# Side-chain preferences of a minibinder against an Arthrobacter DUF402 protein

The binder covers a stretch of β-strand that offers backbone hydrogen bonds between aromatic and small nonpolar side chains, with loops nearby. This surface belongs to the target, a DUF402 domain-containing protein from Arthrobacter.

Target sequence: MRNRKWNGEPHWVVPGDYLGEDRFGHWISQPTGSFVAKPAVAFYAASDALVMIPHDGHHVVTFFDELHPKKVEIYVDIVSDIRWQQLAAGIGYEVTLIDMDLDVIRTFDERGTWIDDEDEFAEHQVAMNYPAWAISATQTECNRIYSAVKDRVPPFDGTADDWFRKARP

Starting minibinder, 85 residues: NFDDVLFLVIAVDPNGDMILKAARGKDLKKVLEEYKDTDIVVVPAEEKDGKAHFRANHVFKGKKYYAEIVTDLDLNILSHKLVEL

Here is the predicted structure of the unmutated complex.
Amino acid sequence: MRNRKWNGEPHWVVPGDYLGEDRFGHWISQPTGSFVAKPAVAFYAASDALVMIPHDGHHVVTFFDELHPKKVEIYVDIVSDIRWQQLAAGIGYEVTLIDMDLDVIRTFDERGTWIDDEDEFAEHQVAMNYPAWAISATQTECNRIYSAVKDRVPPFDGTADDWFRKARP
Amino acid sequence: NFDDVLFLVIAVDPNGDMILKAARGKDLKKVLEEYKDTDIVVVPAEEKDGKAHFRANHVFKGKKYYAEIVTDLDLNILSHKLVEL
């Protein structure tokens, strides 16, 4: 998964192993120790994760297990322009997208569900000249996803448990 | 001189992951301030054949690790290796 910002600036490149597809979208495993990088910056994932690329919508979901160092259960990036493409030389597939700054987070602990990076979104609207339709669409999707995550609407209802079992031999 | 030396900073990010940042000396103070409340390791590059090579030990979650990172001179990461000691 290759992220960019609205101005075309490169963002995180996230590796993963394709697991399969259901009615919600495509499911990708990102095991502990996965190397996630952008120019000059990288991290090693401290816990197992699943990435779900939806068939419909302007978001990408990452599900974590209970071993996540900060007890994050669900991390939803609000995005635009989700595109699948085949990599040259038969290496596999890449998902590209534009990160729209807003995130929805749910934790295993009592912190619950919230929207993150609203200040970054406000700043980038000016700095990267987001058109009004993109701002509105991003806010609408963010609010829709917030409600779905908070209210445990599928796939935020424990659907990921079966996929975690499939990802583990 | 110092401002142009390449460094690797290994620290812990807000999500609790082991984070690696490559920076020039002129930017190092800003990076160190960003992660001041975590265990930080800073190593200079060994520059060789147009590449920057970094070797460091870091304690993460109570375990010792050895890291090898190679970048180009624009700090794009070319290879990585992490081994538990």
């Amino acid at each position: 998964m290759r992220n960019r910002k609205w101005n075309g600036e490169p963002h995180w490149v996230v590796p993963g192993d394709y697991l399969g597809e259901d009615r919600f979208g495509h499911w990708i495993s990102q095991p502990t120790g996965s190397f996630v990088a952008k120019p000059a910056v990288a991290f090693y994932a401290a816990s197992d994760a699943l990435v779900m690329i939806p068939h419909d919508g302007h978001h990408v979901v990452t599900f974590f297990d209970e071993l996540h160092p900060k007890k994050v259960e669900i991390y939803v990036d609000i995005v635009s322009d989700i595109r699948w493409q085949q990599l040259a030389a038969g290496i596999g597939y890449e998902v590209t997208l534009i990160d729209m700054d807003l995130d929805v987070i749910r934790t295993f602990d009592e912190r619950g569900t919230w929207i993150d990076d609203e200040d970054e979104f406000a700043e980038h609207q000016v700095a990267m000249n987001y058109p009004a339709w993109a701002i509105s669409a991003t806010q609408t999707e963010c609010n829709r996803i917030y409600s779905a995550v908070k209210d445990r609407v599928p796939p935020f209802d424990g659907t990921a448990d079966d996929w975690f079992r499939k990802a583990r031999p | 001189n110092f401002d142009d030396v390449l460094f690797l900073v290994i620290a812990v990010d807000p999500n609790g992951d082991m984070i690696l940042k490559a920076a020039r000396g002129k930017d190092l103070k800003k990076v160190l301030e960003e992660y001041k409340d975590t265990d930080i390791v800073v190593v200079p590059a060994e520059e060789k054949d147009g590449k920057a090579h970094f070797r460091a030990n870091h304690v993460f979650k109570g375990k010792k690790y050895y890291a090898e990172i190679v970048t180009d001179l624009d700090l794009n990461i070319l290879s990585h290796k992490l081994v538990e000691l």

All structures and binding outcomes here are computational predictions, not measurements.

Initially, binder strand 2 pairs with the target, the backbones of M18, L20 and A22 hydrogen-bonding to target Y44, A42 and A40, respectively. Binder D17, I19 and K21 cover target V41 and F43, while binder I77, H80 and L82 cover target F35 and Y44. Each mutant is made from, and compared with, the parent, meaning the best design so far. Mutations are always in the binder.

## Strand 2 and its flanking contacts

With N15L and D17F, predicted binding is far weaker. In the parent, N15 grazes target H68, P69 and K70, while D17 rests on target F43 and hydrogen-bonds to the backbone of target A46. Phenylalanine's side chain cannot make that bond, a possible cause, but the mutant has no reliable placement in which to check this.

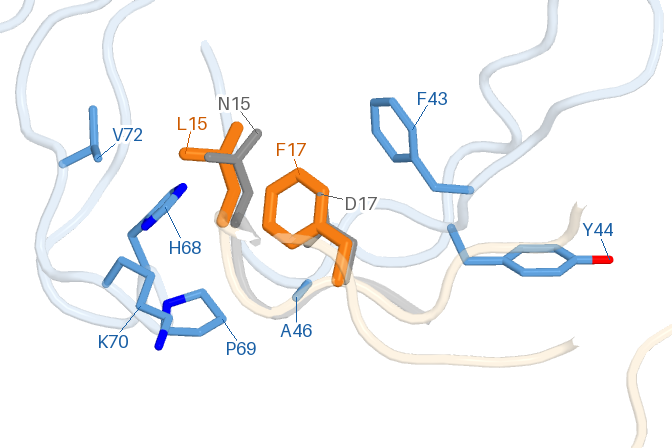
D17F and N15L near target F43, A46 and H68, with old side chains in gray, new ones in orange and target residues in blue. Throughout, dashed lines are the polar contacts of just the one model drawn; the text goes by what most predictions agree on, which may be fewer bonds.

I19V with K81I is expected to hurt greatly. Binder I19 lies against target V41 and F43, whereas K81 only brushes target Y44. Removing a carbon at position 19 may loosen this nonpolar fit, although the mutant's binding mode is uncertain.

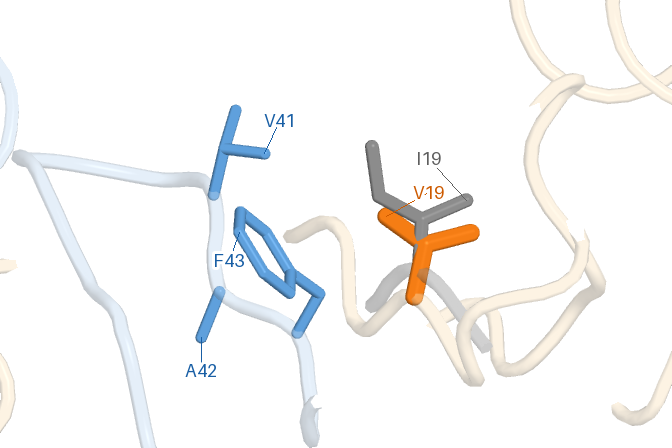
I19V beside target V41, A42 and F43.

K21F and L75I together make predicted binding much weaker. Binder K21 contacts target V41, and L75 meets target A40 through both packing and a backbone hydrogen bond. A rigid ring or a β-branched side chain might fit poorly here, but no dependable complex emerges to distinguish the two.

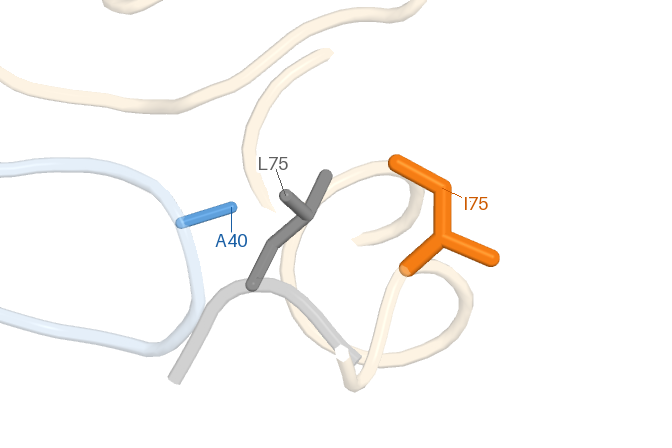
L75I overlaid on the parent's pose, beside target A40.

For P14R with K21V, predicted binding is stronger. Where proline only skims target K70, R14 forms salt bridges with target D116 and D117. Binder V21 keeps the contact with target V41. The added charge pairing is a plausible source of the gain, though neither mutation is tested alone. This mutant becomes the parent.

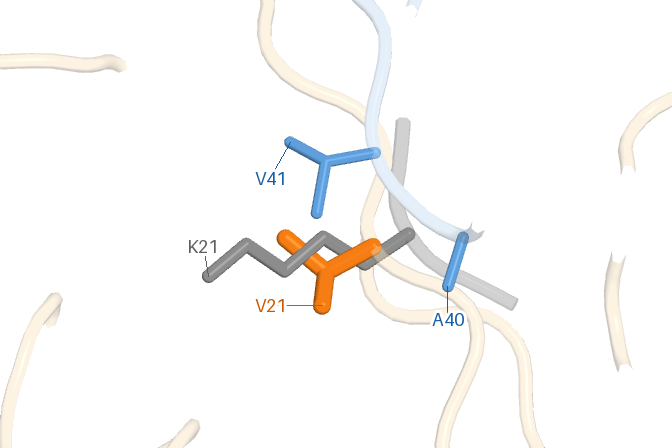
K21V beside target A40 and V41.

D13Y with H80I is expected to hurt severely. Binder D13 has only marginal contact with target F43, but H80 sits against target F35 and Y44 and hydrogen-bonds to the latter. Isoleucine offers neither a ring nor a polar group, which may matter, though the mutant cannot be placed with confidence.

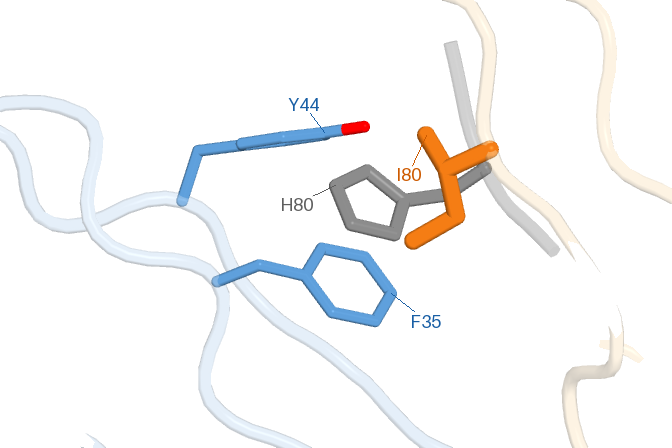
H80I overlaid on the parent's pose, beside target F35 and Y44.

N15F with D17N makes predicted binding far stronger. In place of asparagine's glancing contacts, F15 nestles against target H68, V72, Y75 and I105, a largely nonpolar patch that plausibly suits an aromatic ring. Binder N17 drops a negative charge while preserving the contact with target F43 and the hydrogen bond to target A46. Either mutation may contribute, and both are carried forward.

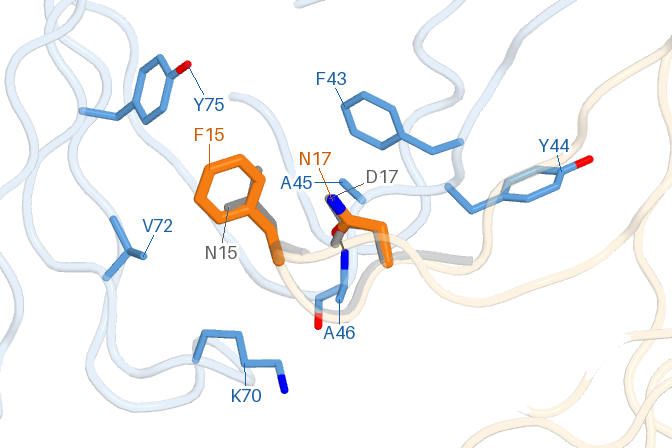
N15F and D17N with target F43, A46, V72 and Y75.

## The paired strands and adjoining loops

With V21D and A22I, predicted binding is about the same, and the parent stays. Binder D21 largely gives up valine's packing against target V41. However, I22 retains the backbone bond and packing with target A40, and binder L20 gains contact with target A42, which may offset the loss.

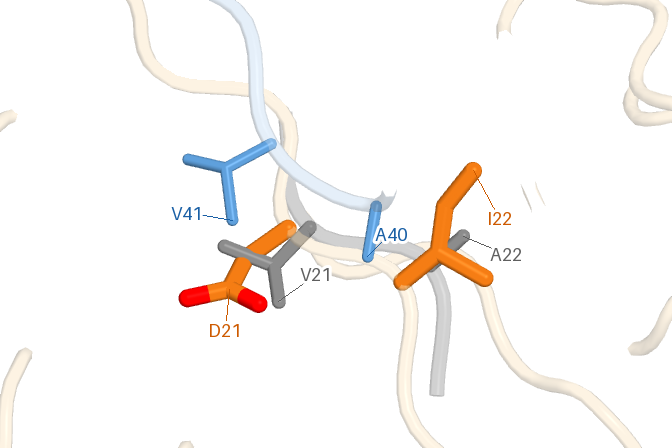
A22I and V21D beside target A40 and V41.

V21L with K81L leaves predicted binding essentially unchanged. Binder L21 covers target V41 as valine does, and position 81 remains at the fringe of target Y44. The added nonpolar surface apparently finds little new to bury, and neither mutation is kept.

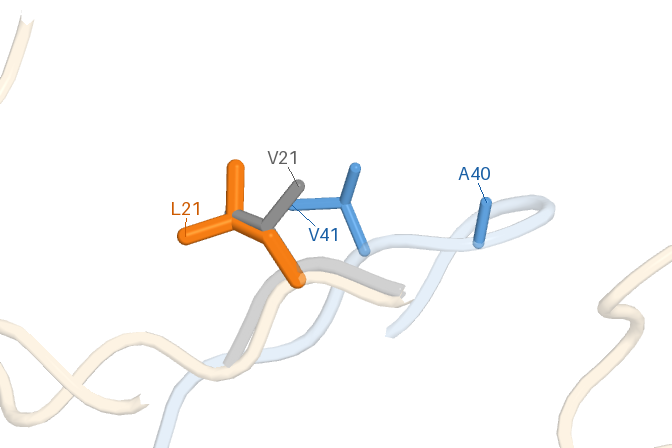
V21L beside target A40 and V41.

In the mutant with F15Y and L75Y, predicted binding is weaker. Binder Y15 still meets target H68, V72 and Y75 but loses target I105, perhaps because a hydroxyl is ill suited to that nonpolar side chain. The binder's own Y75 keeps its backbone bond to target A40 and adds packing there, although a cost from its bulk cannot be excluded.

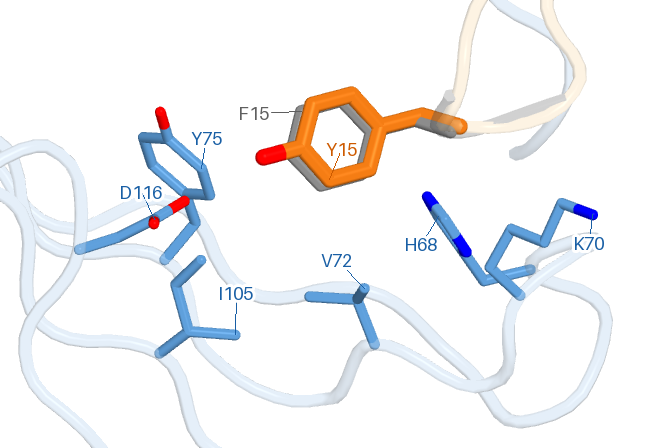
F15Y among target H68, V72, Y75 and I105.

D13I with V21I is expected to hurt greatly. In the parent, D13 merely grazes target F43 and V21 lies on target V41. These contacts do not explain the loss, and the mutant yields no trustworthy arrangement. Both mutants that replace D13 fare badly, suggesting a role in the binder's own structure, but each carries a second mutation.

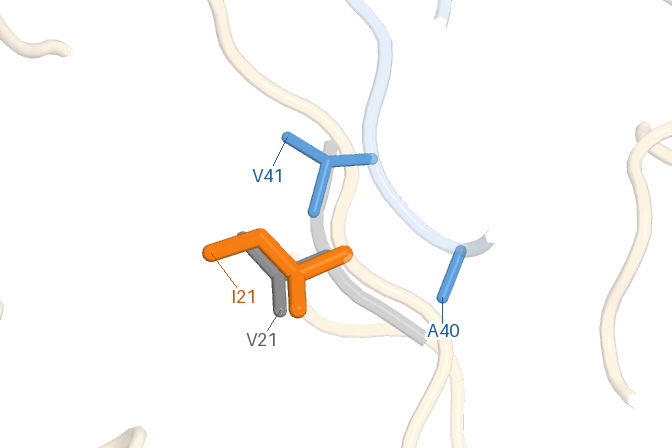
V21I beside target A40 and V41.

A22Y combined with K61F gives much weaker predicted binding. Binder Y22 keeps alanine's interactions with target A40, and F61 settles against target A46, which lysine scarcely reaches in this parent. Binder M18 and L20 gain packing against target Y44 and A42, respectively, while V21 loses its packing against target V41. The large rings may strain the fit, but the contacts alone do not account for so large a drop.

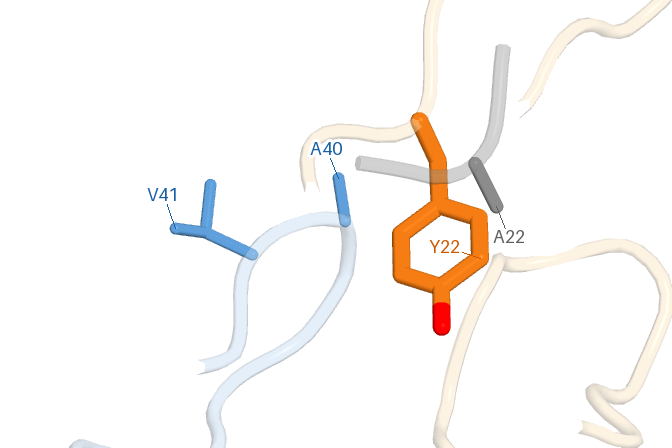
A22Y beside target A40 and V41.

I19V with L20Y is expected to hurt. Binder V19 only brushes target V41 and F43, which isoleucine covers. Binder Y20 keeps its backbone bond to target A42 and adds contact with target Y44, and binder I77 reaches target A42, but the backbone bond between binder M18 and target Y44 disappears. Both mutants containing I19V fall behind, consistent with a need for the larger side chain.

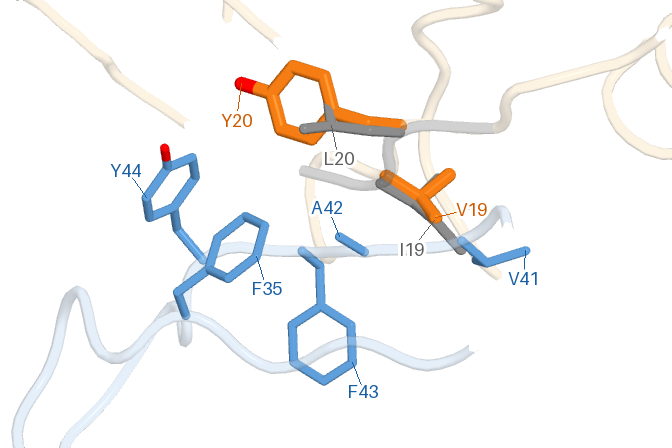
L20Y and I19V with target V41, A42, F43 and Y44.

With M18E and N76S, predicted binding is weaker. Binder E18 maintains the backbone bond to target Y44, and S76, like asparagine, makes only light contact around target P39. The contacts offer no clear explanation, though glutamate generally favors strands less than methionine does.

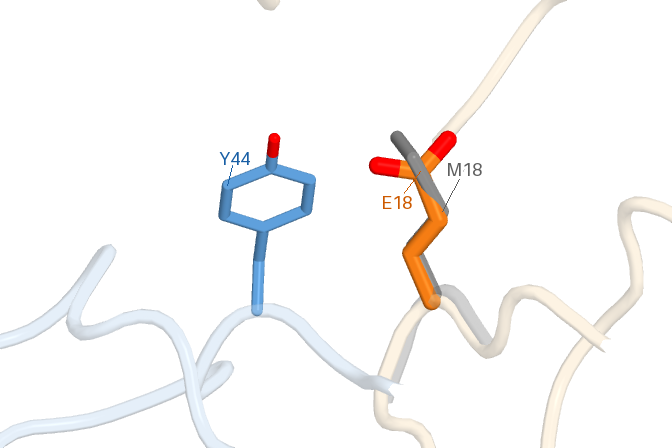
M18E beside target Y44.

## The aromatic patches on either side

V12E with F15W is expected to help. Binder W15 lies against target V72, Y75 and I105, without phenylalanine's packing against target H68. Binder E12 lightly touches target K70, whereas valine has no steady contact. The broader ring may fill the patch better, and the acid may complement the lysine, but their effects are not separated. Both mutations join the parent.

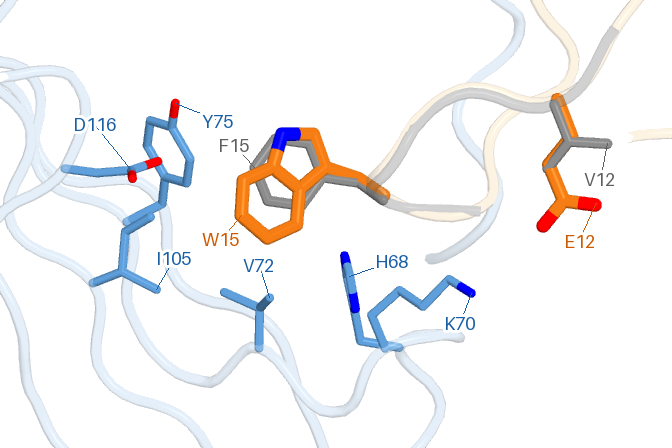
F15W and V12E with target K70, V72, Y75 and I105.

H80L with L82Y makes predicted binding far weaker. Binder L80 keeps contact with target F35 but loses both the packing and the hydrogen bond with target Y44. Binder Y82 spans both rings and M18 gains packing against target Y44, while I77 loses target F35. Together with the mutant containing H80I, this suggests that a purely aliphatic side chain substitutes poorly for histidine here.

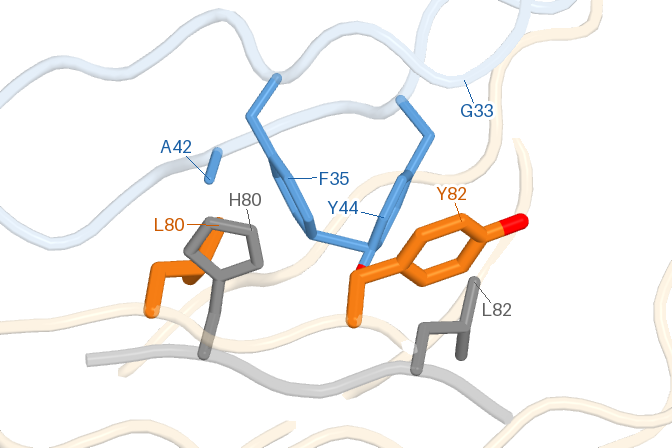
H80L and L82Y with target F35, A42 and Y44.

## The whole interface

The best design carries V12E, P14R, N15W, D17N and K21V. Its interface is modelled with confidence, and its predicted binding is far stronger than that of the starting design.

Final sequence: NFDDVLFLVIAEDRWGNMILVAARGKDLKKVLEEYKDTDIVVVPAEEKDGKAHFRANHVFKGKKYYAEIVTDLDLNILSHKLVEL

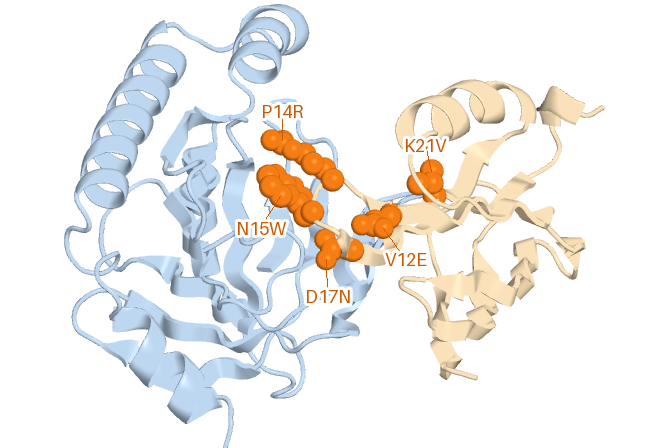
The final complex, with the target in pale blue, the binder in pale orange and side chains that differ from the start as orange spheres.

The predictions favor a binder whose positions 18, 20 and 22 pair through the backbone with target Y44, A42 and A40, supported by binder L75 at target A40. Along this strand they favor isoleucine at 19 over target V41 and F43, and a small hydrogen-bonding residue such as asparagine at 17. In the preceding loop, they favor a large hydrophobic ring at 15 for target V72, Y75 and I105, and arginine at 14 for target D116. Over target F35 and Y44, they favor histidine at 80, flanked by nonpolar I77 and L82. Binder position 21 appears more permissive, accepting valine, leucine or aspartate in the combinations tried.

Because the mutations come in pairs, preferences at single positions remain inferences. With that limit, the predictions argue against shortening binder I19, replacing H80 with an aliphatic residue, putting bulky hydrophobic residues at 13 or 17, adding a hydroxyl to the ring at 15, or placing glutamate at 18. They also disfavor every mutant with an aromatic ring at 20, 21 or 22, even where new contacts appear.